# Side-chain swaps in a minibinder against a Thermoprotei C2H2-type protein

The surface covered by this binder runs along a helix of the target, across the loop before it and onto neighbouring strands, mixing positively charged side chains with exposed hydrophobic ones. The target is a C2H2-type domain-containing protein from Thermoprotei, and the binder is a helical miniprotein of 92 residues. All structures and outcomes here were predicted by computer, and none was tested in the laboratory.

Target sequence: MPSASALASKLVPYVARIAAGIRVDRKKIEEIAGPSMARIALEVIDRVVPWIVTTRNGLLRCGLCGKGPFTKRGLYLHLIRVHQADIRYMIEDELERLIKVMHTYGAWKI

Starting binder: DSRERRYRRLRRLFLEYLERFRSFASSRGLTTTITESDIDEYIDLYVDEFDDDDEDDLTEFFFDVFISFLPSDISASEFLDLLSRFRRSLNA

Modelled complex:
Amino acid sequence: MPSASALASKLVPYVARIAAGIRVDRKKIEEIAGPSMARIALEVIDRVVPWIVTTRNGLLRCGLCGKGPFTKRGLYLHLIRVHQADIRYMIEDELERLIKVMHTYGAWKI
Amino acid sequence: DSRERRYRRLRRLFLEYLERFRSFASSRGLTTTITESDIDEYIDLYVDEFDDDDEDDLTEFFFDVFISFLPSDISASEFLDLLSRFRRSLNA
Repeated sequence: MPSASALASKLVPYVARIAAGIRVDRKKIEEIAGPSMARIALEVIDRVVPWIVTTRNGLLRCGLCGKGPFTKRGLYLHLIRVHQADIRYMIEDELERLIKVMHTYGAWKI
Repeated sequence: DSRERRYRRLRRLFLEYLERFRSFASSRGLTTTITESDIDEYIDLYVDEFDDDDEDDLTEFFFDVFISFLPSDISASEFLDLLSRFRRSLNA
């Protein structure tokens, strides 16, 4: 099972692609996370994406710094070049939060 | 090495399109500040992240990089106008 830090680093490109509206193969995300973390990884992505992108006048803008407008690939490149560390931190924070909830409820067995 | 060959091809195209963009942007009173280091950083990212691009994908990539090095933010209408004109200049 990968650490939250290691998993967060691997998820950054996928979060950035999804935020930019670029197609991503869900199976690749599941492979990176492994079977025990796949569902959590997908949930983390859903929680982070809304904070890193906004739309204004039908055009994409960075949610972290407000720069824009961008095309899809332009936003992706901006997020990776300028905000990779911030996005990694956001993913790691959400992973740790959800893992903590899973640990607390992990003995709960549905 | 196919990655190395693709990198060199993209870099050559990038520089060609950058020259066209500079001429085009200059006619509108805009100057770009992009450096050789910036070019290599973006092409490295692109080659590693995007594998199966068509011509439209490359046009968007080039435009996005070029616009990001203009000295000030541009309006939504100016962005769309520049993108439209850039696309036409490549197909003319």

In the starting model, the binder's second helix lay against target R73, Y76, L77, I80 and R81. Its third helix met target T71, R73, G74 and L77, and its fourth reached target L59 and P69. Each variant was made from the running best, initially this design, and compared with it. Swaps always name binder residues.

## L80F

L80F gave a poorer predicted binder. The leucine, in the fourth helix, had rested against target L59. Phenylalanine is also hydrophobic but larger and more rigid, so it may have fitted badly, although the variant could not be placed on the target reliably enough to tell.

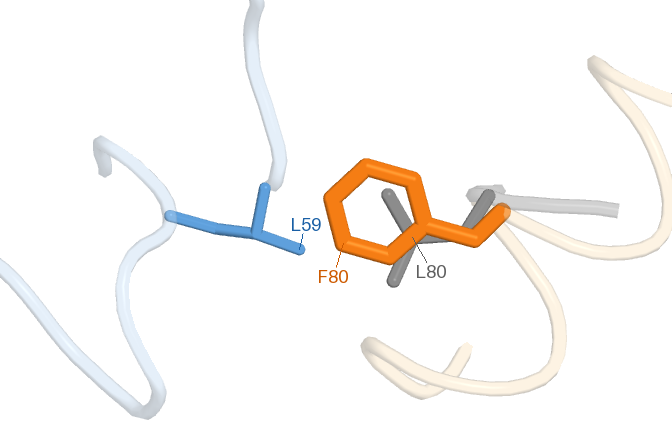
L80F is shown beside target L59, with the old side chain gray, the new one orange and the target's residues blue. Only one of the repeated predictions is pictured each time, with dashes for its possible hydrogen bonds; only those that persist from model to model count as bonds in the text.

## D64Q/S75L

The D64Q/S75L variant was a poorer predicted binder. Binder D64 had hydrogen-bonded to both the side chain and backbone of target T71, while binder S75 only grazed target P69. Disturbing those hydrogen bonds is a plausible cause, but the new binding position was uncertain and neither swap was tried alone.

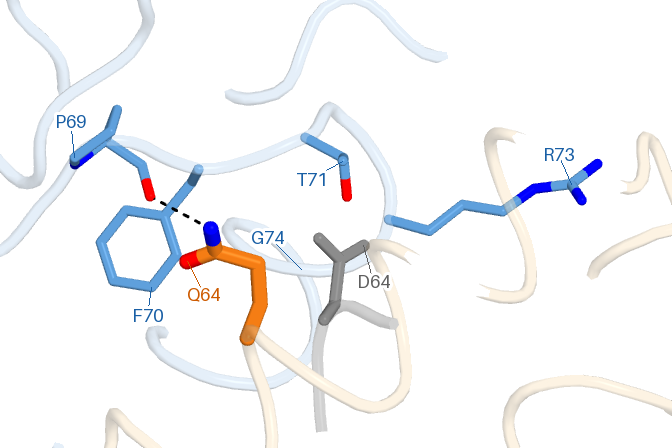
D64Q is shown with target P69, F70, T71, R73 and G74.

## D73A

D73A left predicted binding about the same, and the swap was not kept. This loop aspartate had only brushed target G68, so it probably had little to lose. The model gave no dependable placement for the variant.

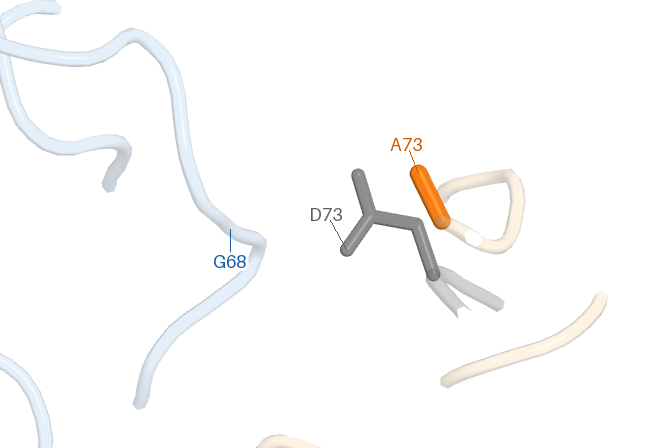
D73A appears next to target G68.

## Y46H/F69M

Together, Y46H/F69M made a poorer predicted binder. Binder Y46 had leaned on target R73, whereas binder F69 hardly reached target R81. Histidine offers an arginine a smaller aromatic face than tyrosine does, which might matter, but paired swaps and an unsettled complex left the cause open.

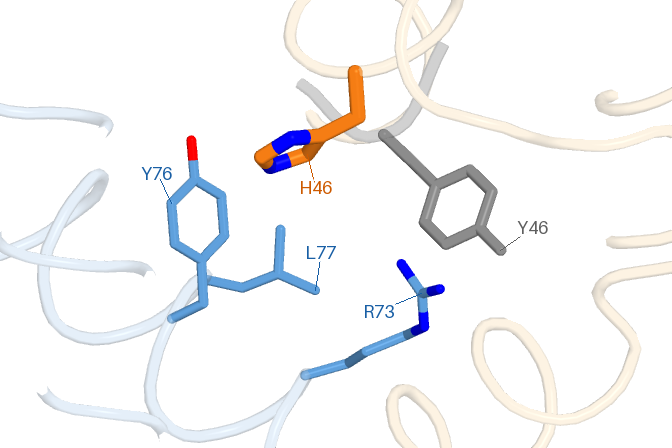
Y46H is overlaid on the earlier design's pose, near target R73, Y76 and L77.

## Y42D/L80A

Y42D/L80A was neither a better nor a poorer predicted binder, so the starting design remained the running best. Binder Y42 had touched target L77 and R81 and hydrogen-bonded to the latter. The aspartate formed a salt bridge with that arginine instead. Binder A80 lost steady contact with target L59, but binder A76 and F79 took it up. Both losses may thus have been compensated.

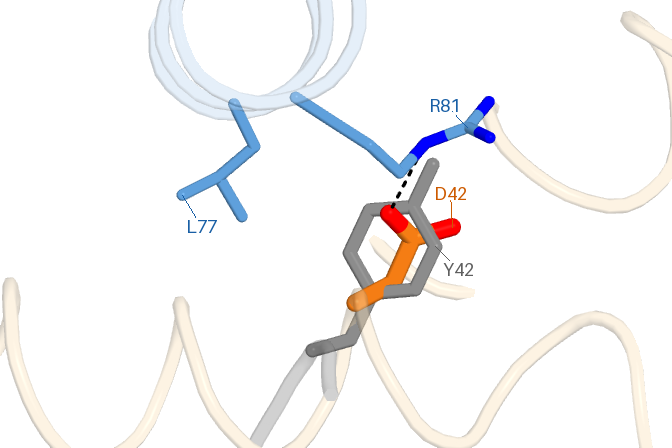
Y42D is drawn with target L77 and R81.

## F61M/S75V

With F61M/S75V, the design became a poorer predicted binder. The ring of binder F61 had covered target L77, and binder S75 had sat at the fringe, by target P69. A flexible methionine may cover a leucine less well, though no trustworthy complex emerged and the valine could also have contributed.

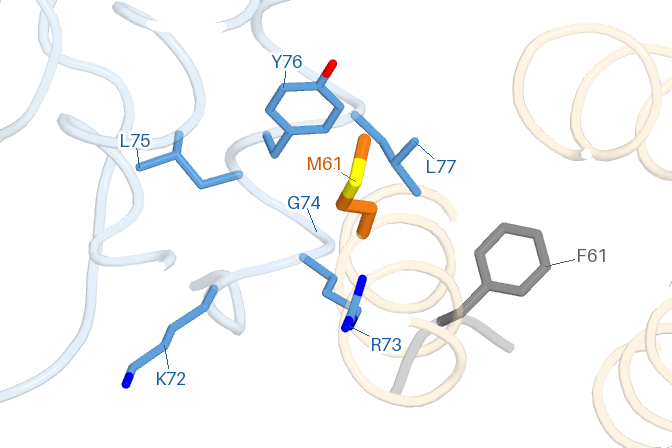
F61M is superimposed on the earlier design's pose, beside target residues K72 through L77.

## I67V/S68E

I67V/S68E produced a far better predicted binder and became the running best. Neither of these third-helix positions had held a steady target contact. The new E68 lay against target K67 and formed a salt bridge with target R81, while binder V67 still made no lasting contact. Elsewhere, binder L45 lost touch with target I80.

Glutamate is longer than serine and negatively charged, so it can reach basic side chains that serine cannot. That suggests an explanation, but an indirect effect of the valine could not be excluded.

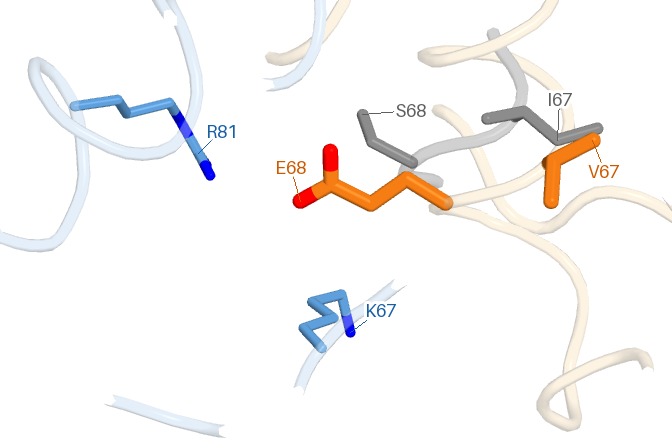
S68E and I67V are shown with target K67 and R81.

## F79L

F79L yielded a far poorer predicted binder. In the running best, binder F79 had spread across target P69, F70 and T71. With leucine there, the model found no convincing arrangement. Aromatic rings stack well against proline, and a smaller, branched side chain probably could not supply the same flat surface.

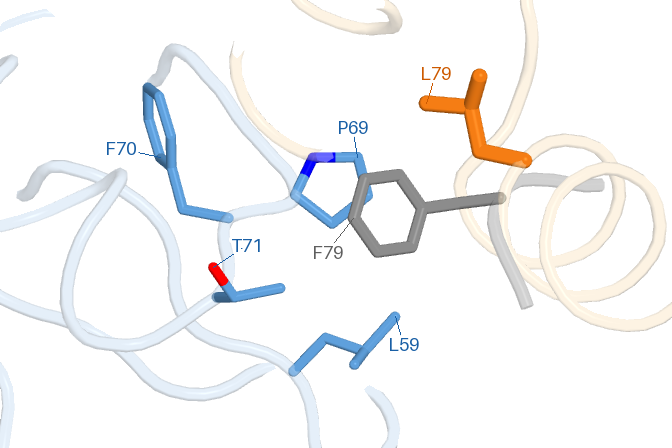
F79L is laid onto the earlier design's pose, among target L59, P69, F70 and T71.

## F79Y

The F79Y variant was a better predicted binder and was carried forward. Tyrosine kept the contact with target P69, though not those with F70 and T71. Binder Y42 gained contact with target L77, binder L45 met target R81, and binder E68 traded its salt bridge to target R81 for a hydrogen bond to target H78. Hydrogen bonds from binder Y42 to target R81 and from binder D64 to the backbone of target G74 disappeared.

This mixed exchange did not clearly explain the gain. Read alongside F79L, however, it suggested that the position favored an aromatic ring.

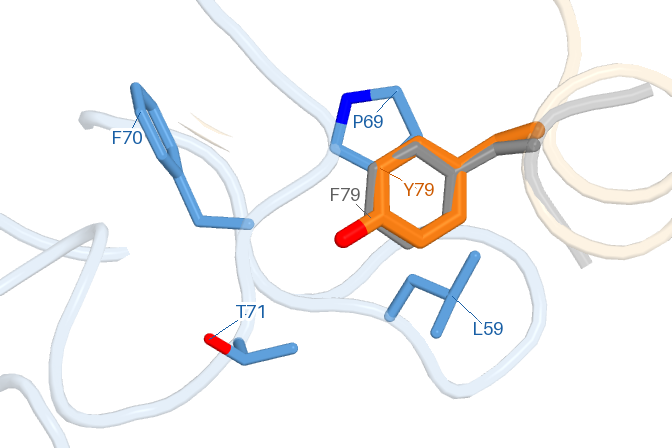
F79Y is shown among target L59, P69, F70 and T71.

## Y46K/I74E

Y46K/I74E was a far poorer predicted binder. Binder Y46 had hydrogen-bonded to target R73 and lain against both it and L77, while binder I74 only skimmed target R61, G68 and P69. Lysine would remove the ring and put a positive charge beside an arginine. Repulsion is therefore plausible, but the variant had no reliable placement and the swaps were not separated.

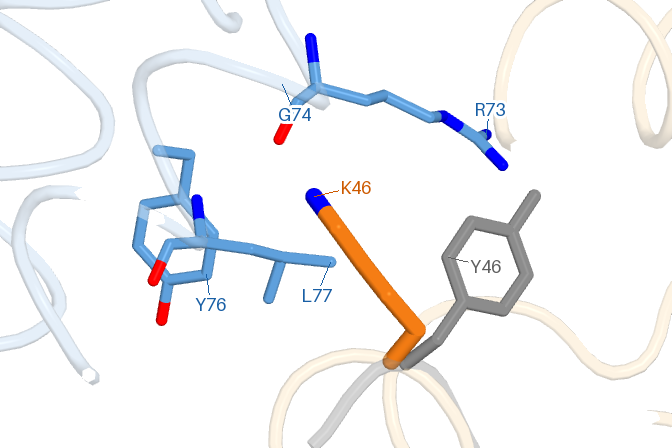
Y46K is overlaid on the earlier design's pose, with target R73, G74, Y76 and L77.

## Y46E/E68A

Combining Y46E/E68A gave a far poorer predicted binder, whose position on the target was unresolved. The swaps removed both the ring that met target R73 and L77 and the glutamate that met target K67 and H78. Either loss could have been costly, and offering target R73 an opposite charge was evidently not enough to compensate.

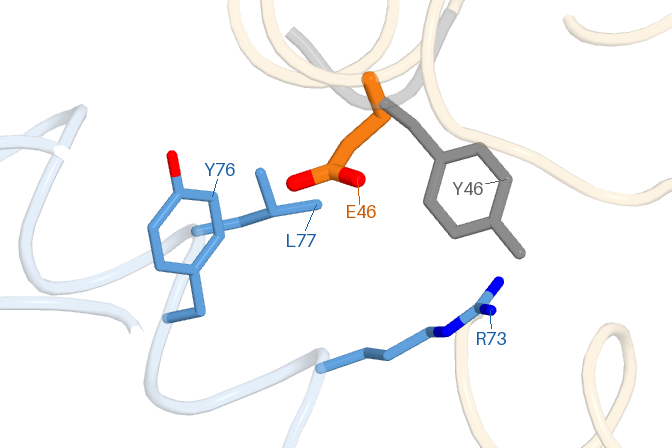
Y46E is placed on the earlier design's pose, beside target R73, Y76 and L77.

## E41W

E41W made the design a far poorer predicted binder. The glutamate, in the second helix, had formed a salt bridge with target R81. Tryptophan lay against target I80 and R81 but could not pair with the charge. Nearby contacts shifted too: target L77 gained binder L45 but lost binder Y46 and E49. The added hydrophobic surface seemed a poor exchange for the salt bridge and the earlier fit.

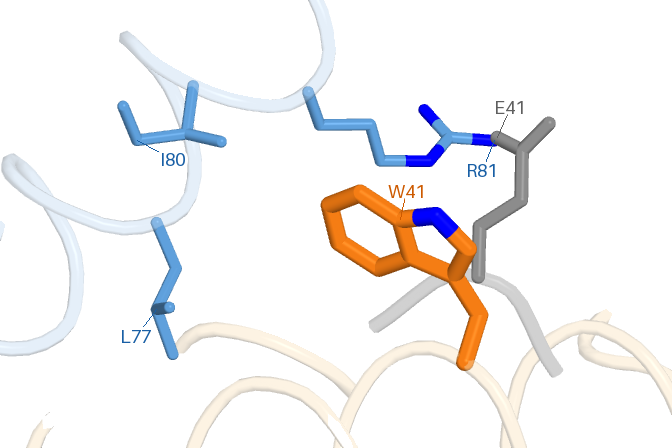
E41W is drawn with target L77, I80 and R81.

## L80F alongside I67V/S68E/F79Y

On the updated running best, L80F again gave a poorer predicted binder. This time the phenylalanine could be seen touching target L59, just as leucine had, so the contacts did not explain the decline.

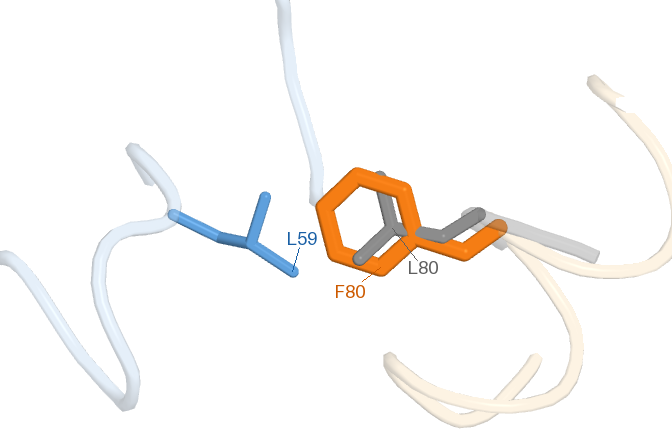
L80F appears beside target L59.

## E60N/A76D

E60N/A76D resulted in a better predicted binder, and both swaps joined the running best. Binder N60 rested on target T71 as the glutamate had. Binder A76 had scarcely reached the target, but the aspartate formed salt bridges with target R56 and R61, hydrogen-bonded to N57 and touched L59. Binder E68 lost its hydrogen bond to target H78.

An acidic side chain suits these arginine-bearing strands and probably helped secure the fourth helix, although no variant tested either swap alone.

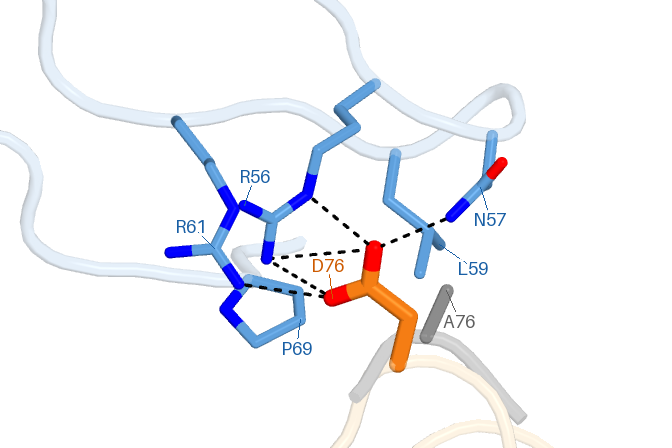
A76D is shown with target R56, N57, L59, R61 and P69.

## L80F/D81E

The L80F/D81E pair was a far poorer predicted binder. Phenylalanine still met target L59, neither acid at binder position 81 held a steady contact, and binder E68 slipped away from target K67. These modest changes hardly accounted for so large a drop, though its direction matched both earlier L80F variants.

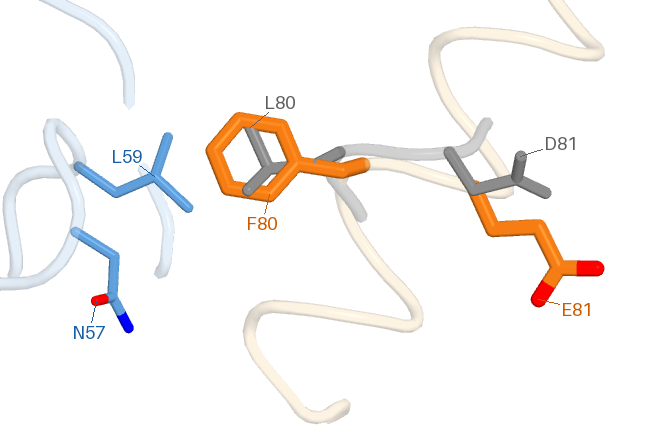
L80F and D81E are drawn near target N57 and L59.

## L80P

L80P gave a comparable predicted binder and was not adopted. Proline preserved the contact with target L59, and binder Y79 gained one with target F70. Proline often disrupts helices but was tolerated here. With the earlier alanine-containing variant, this suggested that position 80 accepted smaller side chains more readily than a larger one.

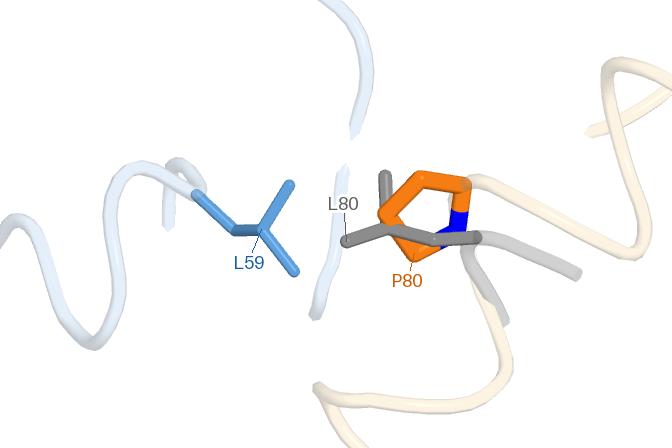
L80P is shown next to target L59.

## F50D

F50D led to a far poorer predicted binder. This loop phenylalanine had nestled among target I22, R73, Y76 and L77, whereas aspartate only grazed target R17. Binder D51 picked up salt bridges to target R17 and R73, but binder Y46 and D52 lost their polar links to target R73, and binder E49 its backbone hydrogen bond to target R17. Even amid arginines, charge apparently could not replace a ring filling a hydrophobic patch.

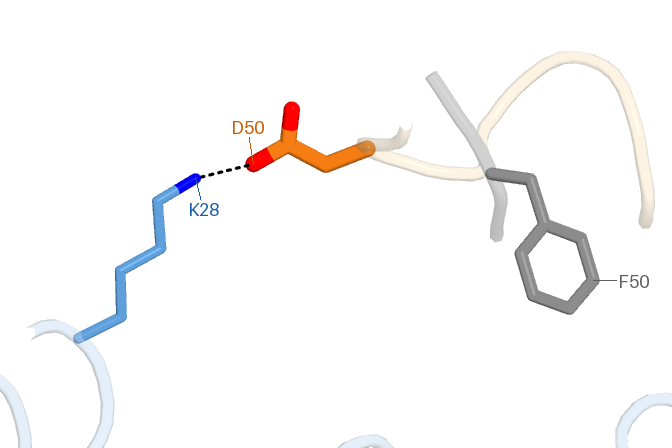
F50D is shown with target K28, the old binder laid onto the new pose.

## E49Q/D76P

E49Q/D76P was a far poorer predicted binder. Binder Q49 retained the glutamate's contacts with target R17, Y76 and L77. Proline at binder position 76 gave up the salt bridges to target R56 and R61 and the hydrogen bond to target N57. The contacts pointed toward the lost aspartate, but removing the charge at binder position 49 may also have mattered.

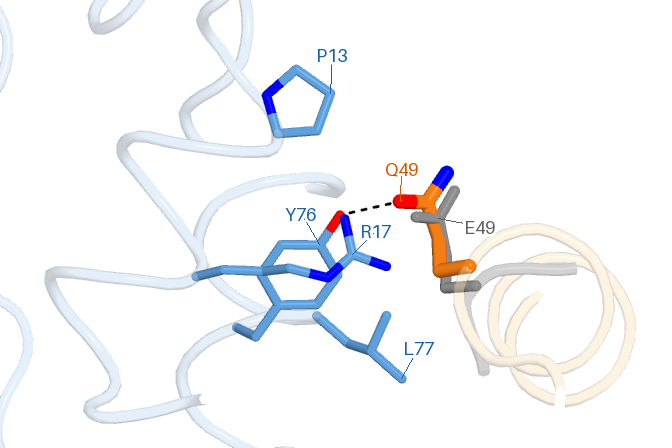
E49Q is drawn with target P13, R17, Y76 and L77.

## The design carrying E60N/I67V/S68E/A76D/F79Y

The overall best combined I67V/S68E, F79Y and E60N/A76D. It was a far better predicted binder than the starting design, and its interface was modelled with confidence.

Final binder: DSRERRYRRLRRLFLEYLERFRSFASSRGLTTTITESDIDEYIDLYVDEFDDDDEDDLTNFFFDVFVEFLPSDISDSEYLDLLSRFRRSLNA

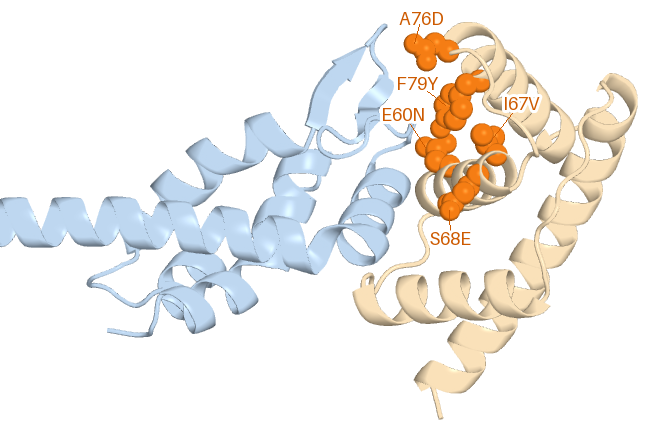
The whole final complex is shown with the target pale blue, the binder pale orange and the side chains that differ from the start as orange spheres.

## What this target wants from a binder

The predictions favor acidic side chains within reach of the target's basic ones. In the final model, binder E41 paired with target R81, binder E68 with target K67 and R81, and binder D76 with target R56 and R61. Binder D52 and D57, never swapped, paired with target R73. Hydrogen bonds from binder D64 to target T71 and from binder E49 to target R17 and Y76 added to this polar network.

They also favor aromatic rings over the hydrophobic patches: binder F50 among target I22, Y76 and L77, binder Y46 against target R73 and L77, binder F61 on target L77, and binder Y79 on target L59 and P69. Single swaps support the roles of binder positions 41, 50 and 79, while the case for the others rests on paired swaps or contacts alone.

The changes to avoid, by these predictions, are trading those rings for charged or smaller side chains, replacing the acids at binder positions 41, 68 and 76 with nonpolar residues, and enlarging binder position 80 to phenylalanine. The favored binder keeps its rings on the hydrophobic patches and places negative charge around them, where a lysine or arginine is close enough to pair.